Biochemist: This site on a Bacillota ABC transporter mixes exposed backbone and charged side chains with small apolar patches. How does a nanobody satisfy polar groups while taking away their water?

The target sequence: MGSKQKTLFNAAKSMEHRIAALGEAEAPEAIRTIRFRQSKALELHNPYPIMGREINKRFGDKVLLENASFNIPLGAKAALTGGNGSGKTTLIQMILNREEGISISPKAEIGYFAQNGYKYNRNQEVMEFIQEDCDYTISEIRSVLASMGFVQKDIGKKLAVLSGGEMIKLQLAKMVMGRYNILLMDEPSNFLDLPGLEALEVLMKGYAGTIVFITHDQRLLDNVADLVYEIKDNKLNLIR

The starting nanobody: EVQLVESGGGLVQAGGSLRLSCVASGITFSSYSGAWYRQPPGNERDWVATILRNNILYADSVKGRFTVSRDNAKNTLYLQMNSLEPEDTATYYCWDLLRGIWGQGTLVTVSS

This is the structural model for those sequences.
């Protein structure tokens, strides 16, 4: 356990130094080598930890989904797309609530990144906030935070002084390092600048567990997604 | 139109190795997410391994012994099986995640 996390940690530190050295010259291929491994206790063994079978959903007279089915493979980064109001966030909520027709691995530990964020203690320090939900060492946490743009002086800052963009990046780092094996993300790239988006791509690609994410960002669709589901005309279709 | 054809199965003694191939036609593996399954005699199909763009996962029973790889130029998915045991005896299938299709299967028999 520790040696696997240490190896992943060292790869993250190497990536940070290479990004800094290469910011003006080198290929993004080096960024793609970061891997974040899960502890043994969090490993899922079901090849499809999230499945939906013949799902129907409506709000009053409005039909959102008719007879929809889907399979999310273990370890996949599955994108969910569709027009505004098509039912994307609703489907994520149905998964969170384990509604009828949805099967989730019994050992699933789901982390949810909502676009609205979640409540936090503004008087907490950055390091305290991360440490609440993870088994990583302080050195490992510092390395991940550095890849997200947090330098050593930032570790002691209170959350209250972070910019909105910094807080979003911190919440994403917390989620990736947290005790989860499935992540659900609602528009995780919103309000990120280009370096933040690049960091998000690295974290998502390197995450060992399963991610289901809503996005309209073509970069995430092109660079991260293993498969893409689209909600259109009340149907859920695997389009890529 | 889309077809998956497995090959490379056969009879091997315990401790031996085999490499299975899955050749796809009608699709390009460059974006392919797929899996290997196996069906032991008289039993259900069991998951063996999954390959994704940035992740490869293995069933506990094969970790460290089996390796999945992909050759995009040949449009082929491989399963390298080492340290084979009689319990590995099964028909091995590849599975195309995107289109939900199975290959015909290739039989692997491991004798003691």
């Amino acid at each position: 356990m520790g040696s696997k996390q240490k190896t992943l940690f060292n790869a993250a530190k190497s990536m940070e130094h290479r990004i800094a050295a290469l910011g003006e010259a080198e290929a993004p291929e080096a960024i793609r080598t970061i891997r974040f491994r899960q502890s043994k206790a969090l490993e899922l063994h079901n090849p499809y930890p999230i499945m939906g079978r013949e799902i129907n959903k409506r709000f009053g007279d409005k039909v959102l989904l008719e007879n929809a089915s889907f399979n999310i493979p273990l370890g996949a980064k599955a994108a969910l797309t569709g027009g505004n109001g098509s039912g994307k966030t609703t489907l994520i909520q149905m998964i969170l609530n384990r509604e009828e027709g949805i099967s989730i691995s019994p050992k699933a530990e789901i982390g949810y990144f909502a676009q609205n964020g979640y409540k936090y203690n503004r008087n907490q320090e950055v390091m305290e906030f991360i440490q609440e939900d993870c088994d990583y060492t302080i050195s490992e946490i510092r390395s991940v935070l550095a890849s997200m743009g947090f330098v050593q002086k930032d570790i002691g800052k209170k959350l209250a002084v972070l910019s909105g963009g910094e807080m979003i990046k911190l919440q994403l780092a917390k989620m990736v390092m947290g005790r989860y094996n499935i992540l659900l993300m609602d528009e995780p790239s919103n309000f990120l600048d280009l370096p933040g988006l690049e960091a998000l791509e690295v974290l998502m690609k390197g995450y060992a567990g399963t991610i289901v994410f809503i996005t309209h960002d073509q970069r995430l669709l092109d660079n991260v997604a293993d498969l893409v589901y689209e909600i259109k005309d009340n149907k859920l279709n695997l389009i890529r | 139109e889309v077809q998956l054809v497995e090959s490379g199965g056969g009879l091997v003694q315990a401790g031996g190795s085999l490499r299975l191939s899955c050749v796809a036609s009608g699709i390009t593996f460059s974006s392919y997410s797929g899996a290997w399954y196996r069906q032991p005699p008289g039993n259900e199909r069991d998951w063996v391994a999954t390959i994704l763009r940035n992740n490869i996962l293995y069933a506990d029973s094969v970790k460290g012994r089996f390796t999945v790889s992909r050759d995009n130029a040949k449009n082929t998915l491989y399963l390298q099986m080492n340290s084979l045991e009689p319990e590995d005896t099964a028909t091995y299938y590849c599975w195309d995640l995107l289109r939900g299709i199975w290959g015909q299967g290739t039989l692997v028999t491991v004798s003691s």

Structural biologist: It needs shapes that fit and hydrogen bonds that replace those to water. All structures and binding outcomes here are computed predictions, not assay measurements. Numbering runs sequentially along each chain, without an antibody scheme.

Biochemist: Each variant faces the incumbent, the best design so far. What does the swap L52→V do in the binder's CDR2?

Structural biologist: L52 rests against target G75, A76 and D226. Predicted affinity falls sharply. The variant has no reliable placement, so I can only infer that shorter, beta-branched valine fills this space poorly.

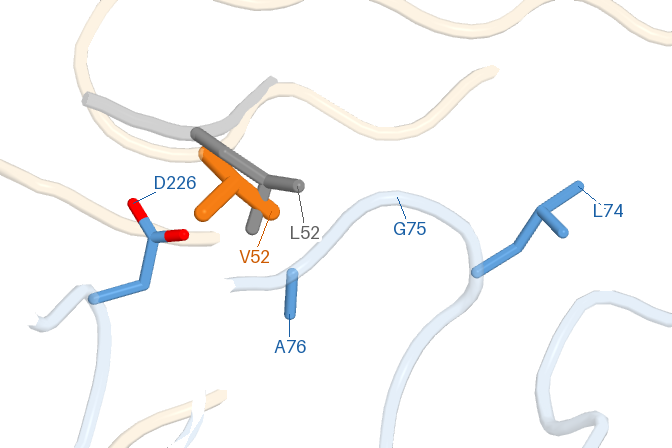
L52→V laid onto the earlier pose, with the old side chain gray, the new one orange, and target L74, G75, A76 and D226 blue. Here and below, any dashes link polar atoms that lie close in one sampled model; the description keeps to bonds found in a majority of the models.

Biochemist: And N54→L, in the same loop?

Structural biologist: N54 touches target K205, and its backbone hydrogen-bonds to target R35. The variant underperforms in silico. Leucine only grazes target N223 through D226, the nanobody shifts, and its L52, R53 and N55 lose contacts. A branched aliphatic group may unsettle the loop.

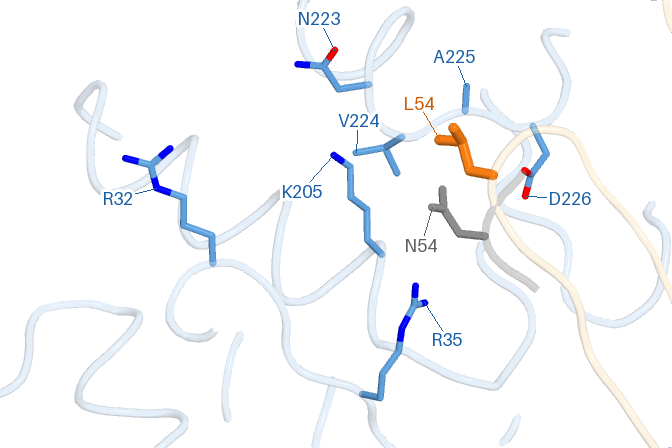
N54→L, with target R35, K205 and N223 through D226.

Biochemist: What about its neighbour, R53→N?

Structural biologist: R53 hydrogen-bonds to the target backbone at D222 and A225, lies against N223 and D226, and bonds to D226 through its own backbone. The target's like-charged R240 is nearby. The swap is predicted to impair binding severely, and no dependable pose emerges. Asparagine probably lacks the reach and charge to engage those carbonyls.

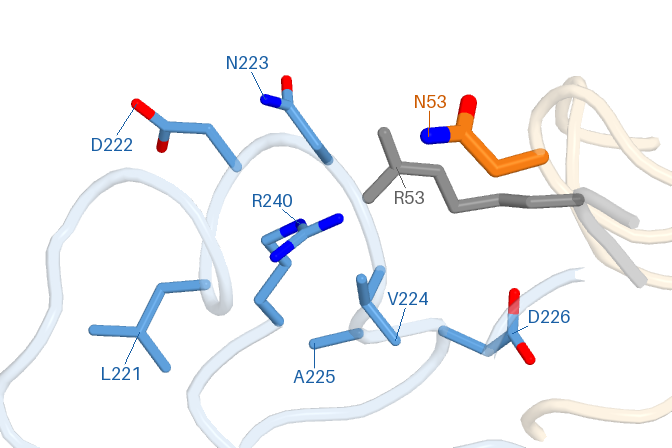
R53→N, with target L221 through D226 and R240.

Biochemist: How does R53→Y fare?

Structural biologist: It replaces the same backbone-binding arginine, and predicted affinity falls steeply. The docking is uncertain, but bulk and a hydroxyl seem no substitute for a flexible cation.

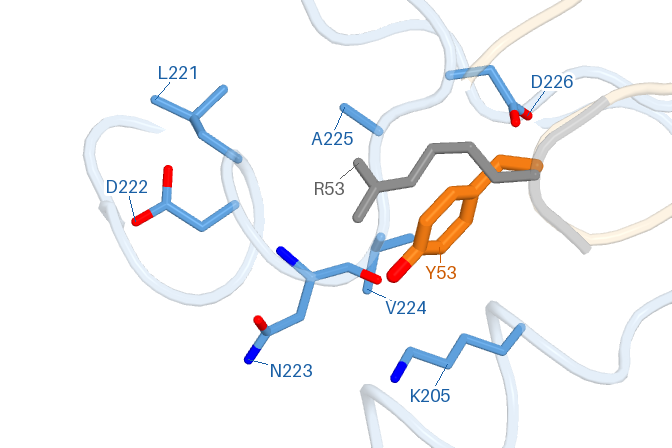
R53→Y laid onto the earlier pose, with target K205 and L221 through D226.

Biochemist: And R53→A?

Structural biologist: The side chain reaching target D222 and A225 shrinks to a methyl. This variant underperforms badly in silico, again without a trustworthy pose. Arginine's bonds apparently outweigh any repulsion from target R240.

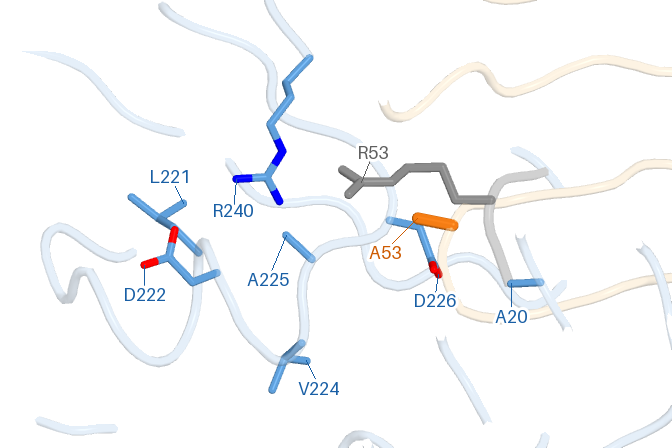
R53→A, with target D222, A225, D226 and R240.

Biochemist: In CDR3, what happens with L98→E?

Structural biologist: L98 leans on target L238 and R240. Predicted affinity falls. Glutamate merely brushes L238 and forms no salt bridge with R240, while the pose moves and binder R53 loses bonds to target A225 and D226. This spot seems to prefer apolar packing to charge pairing.

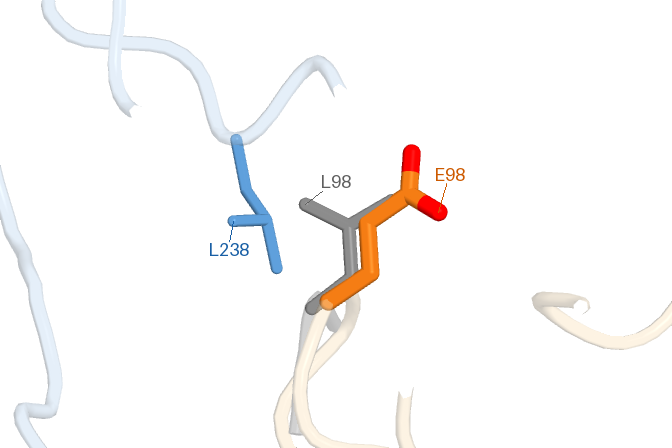
L98→E beside target L238, with the old binder laid onto the new pose.

Biochemist: And next door, L97→H?

Structural biologist: L97 sits against target Y48 and P73. The variant outperforms the start by a wide margin in silico and becomes the incumbent. Histidine keeps that packing and hydrogen-bonds to Y48. Binder S33 also gains a bond to target D226's backbone, and binder W47 meets target L74. The ring's shape, its polarity or both could be responsible.

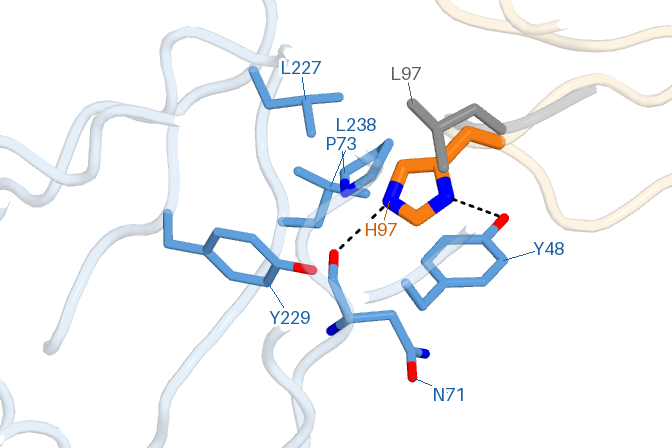
L97→H, with target Y48, N71 and P73.

Biochemist: With H97 carried forward, what does N54→F do?

Structural biologist: N54 still contacts target R35 and K205. Predicted affinity rises, making this the incumbent. Phenylalanine preserves those contacts and reaches target V224, while binder R53 and N55 gain bonds to the target backbone at N223 and Y207, respectively. Given leucine's result on the earlier background, a flat ring probably matters more than hydrophobicity alone.

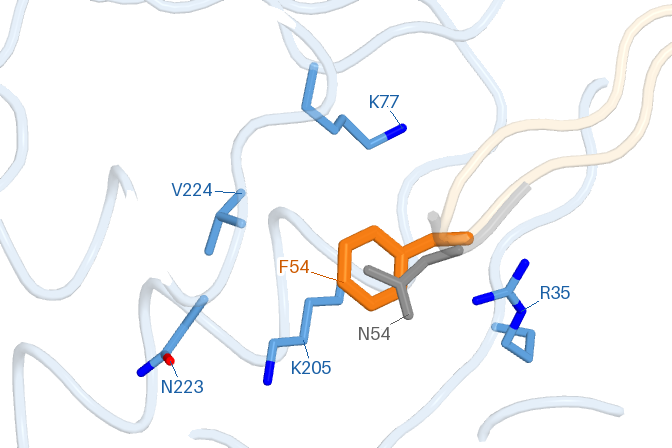
N54→F, with target R35, K205 and V224.

Biochemist: Building on F54 and H97, what about R53→K?

Structural biologist: R53 now bonds to the target backbone at D222, N223 and A225. Lysine is predicted to impair binding. It retains the D222 and A225 bonds but loses N223, and lies near target R240. Arginine's broad guanidinium likely spans the carbonyls at this helix end better than an ammonium group can.

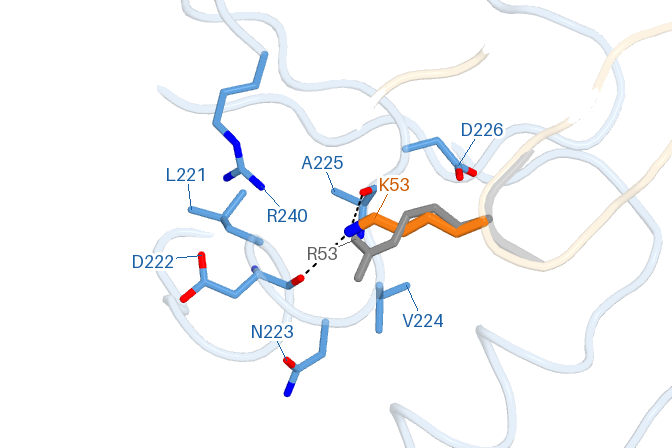
R53→K, with target D222, N223, A225 and R240.

Biochemist: Staying in CDR2, N55→R?

Structural biologist: N55 hydrogen-bonds to target R35 and the backbone of G75, Y207 and A208. The variant underperforms in silico. Arginine bonds to the target backbone at G206 and Y207 and still touches A208, but gives up the other bonds and approaches positive K77. A compact, neutral amide seems better matched here.

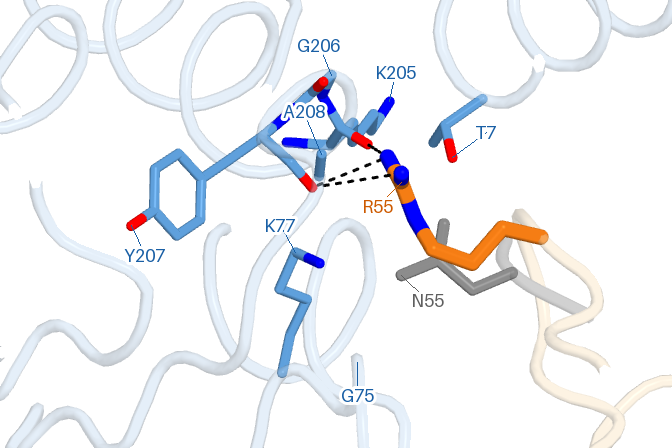
N55→R, with target G75, K77 and G206 through A208.

Biochemist: What does L57→V change?

Structural biologist: This CDR2 leucine covers target L74 and G75. Predicted affinity is about level, so the incumbent stays. Valine keeps only L74, binder N55 loses some contact with target Y207 and A208, and binder L98 picks up target I239. These changes may offset one another.

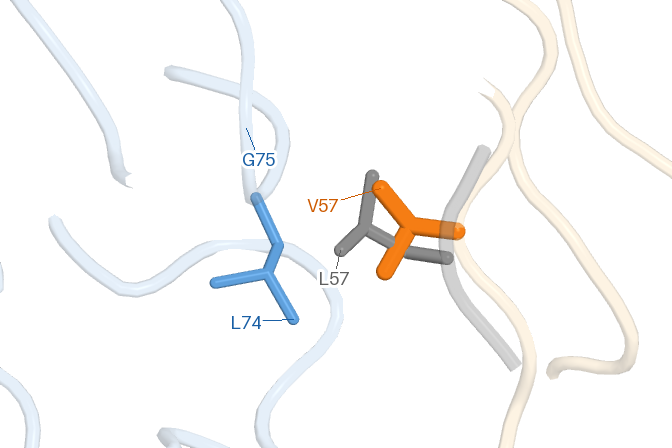
L57→V, with target L74 and G75.

Biochemist: And F54→Y?

Structural biologist: F54 nestles against target K205 and V224, its backbone bonded to R35. The variant roughly ties in silico, and F54 remains. Tyrosine keeps those contacts and bonds to target N223's backbone, while binder Y32 meets target R240. The additions bring no evident benefit, suggesting that the ring does the work.

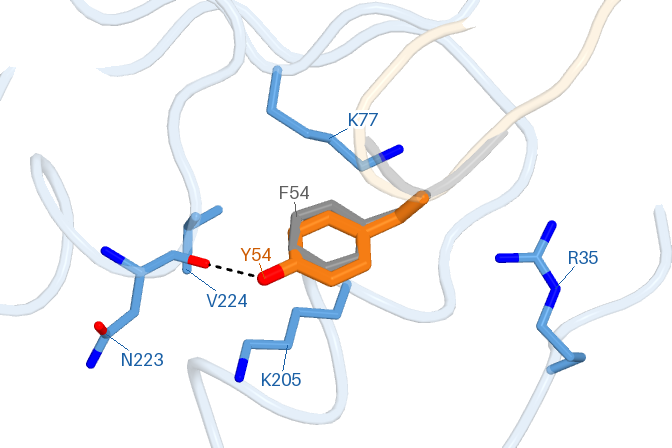
F54→Y, with target R35, K205, N223 and V224.

Biochemist: Back in CDR3, how about H97→F?

Structural biologist: H97 hydrogen-bonds to target Y48 and touches Y48, N71 and P73. Predicted binding is essentially unchanged, and H97 stays. Phenylalanine contacts Y48 and P73 in a shifted pose, where binder W95 also loses its bond to Y48. Aromatic packing, more than hydrogen bonding, therefore seems to explain histidine's advantage over leucine.

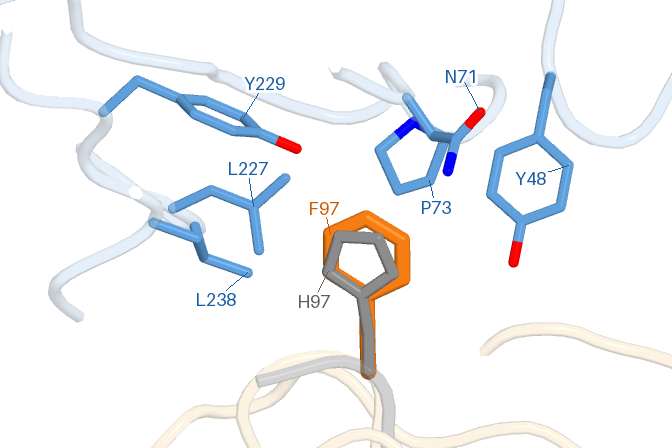
H97→F, with target Y48, N71 and P73 and the old binder laid onto the new pose.

Biochemist: What happens with Y32→N in CDR1?

Structural biologist: Y32 only skims target D226. Predicted affinity falls a long way. Asparagine settles against D226 and binder F54 reaches target N223, but the nanobody moves: its R53 loses the bond to N223, and its N55 those to target G75 and Y207. Tyrosine's own contacts don't explain so large a loss; it may support CDR2's placement indirectly.

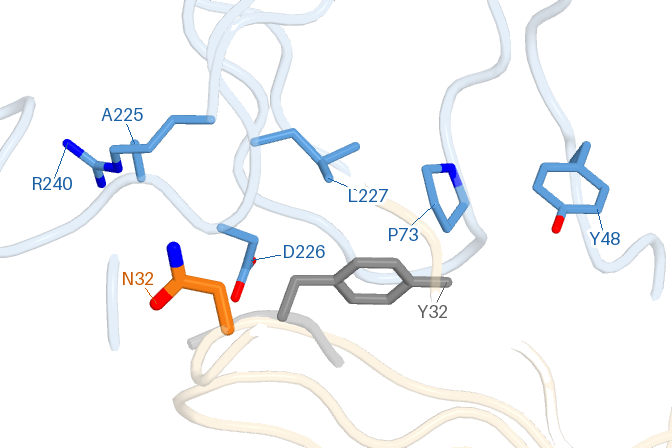
Y32→N, with target A225, D226, L227 and R240.

Biochemist: Which design comes out best overall?

Structural biologist: N54→F + L97→H, which far outperforms the start in silico and has a confidently modelled interface.

Its sequence: EVQLVESGGGLVQAGGSLRLSCVASGITFSSYSGAWYRQPPGNERDWVATILRFNILYADSVKGRFTVSRDNAKNTLYLQMNSLEPEDTATYYCWDHLRGIWGQGTLVTVSS

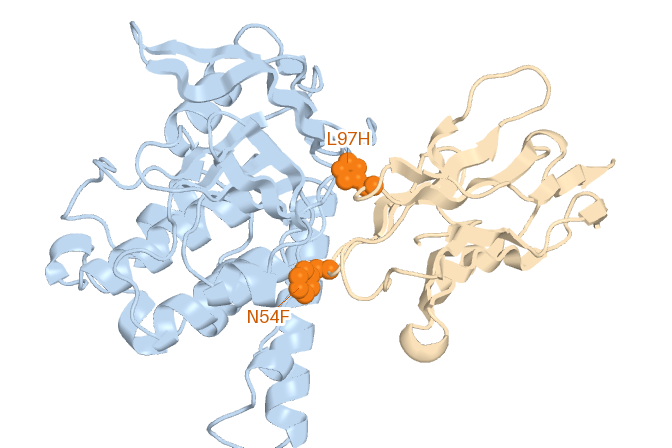
The final complex, with the target pale blue, the binder pale orange, and the N54→F + L97→H side chains as orange spheres.

Biochemist: So what does this target want from a binder?

Structural biologist: The predictions favor a CDR2 that engages exposed backbone: arginine at binder position 53 for target D222, N223 and A225, and asparagine at 55 for target G75, Y207 and A208. Around these, they favor leucine at 52 and an aromatic ring at 54, against target K205 and V224. In CDR3, they favor a ring at 97 against target Y48 and P73, and leucine at 98 against target L238 and R240. Binder W47, D60, K63 and W95 also make contact, though no variant tests them.

Binder position 57 tolerates valine, 54 tyrosine and 97 phenylalanine. The predictions argue against replacing R53, shortening L52, putting leucine at 54, introducing arginine at 55 or glutamate at 98, and treating Y32 as dispensable because it touches so little.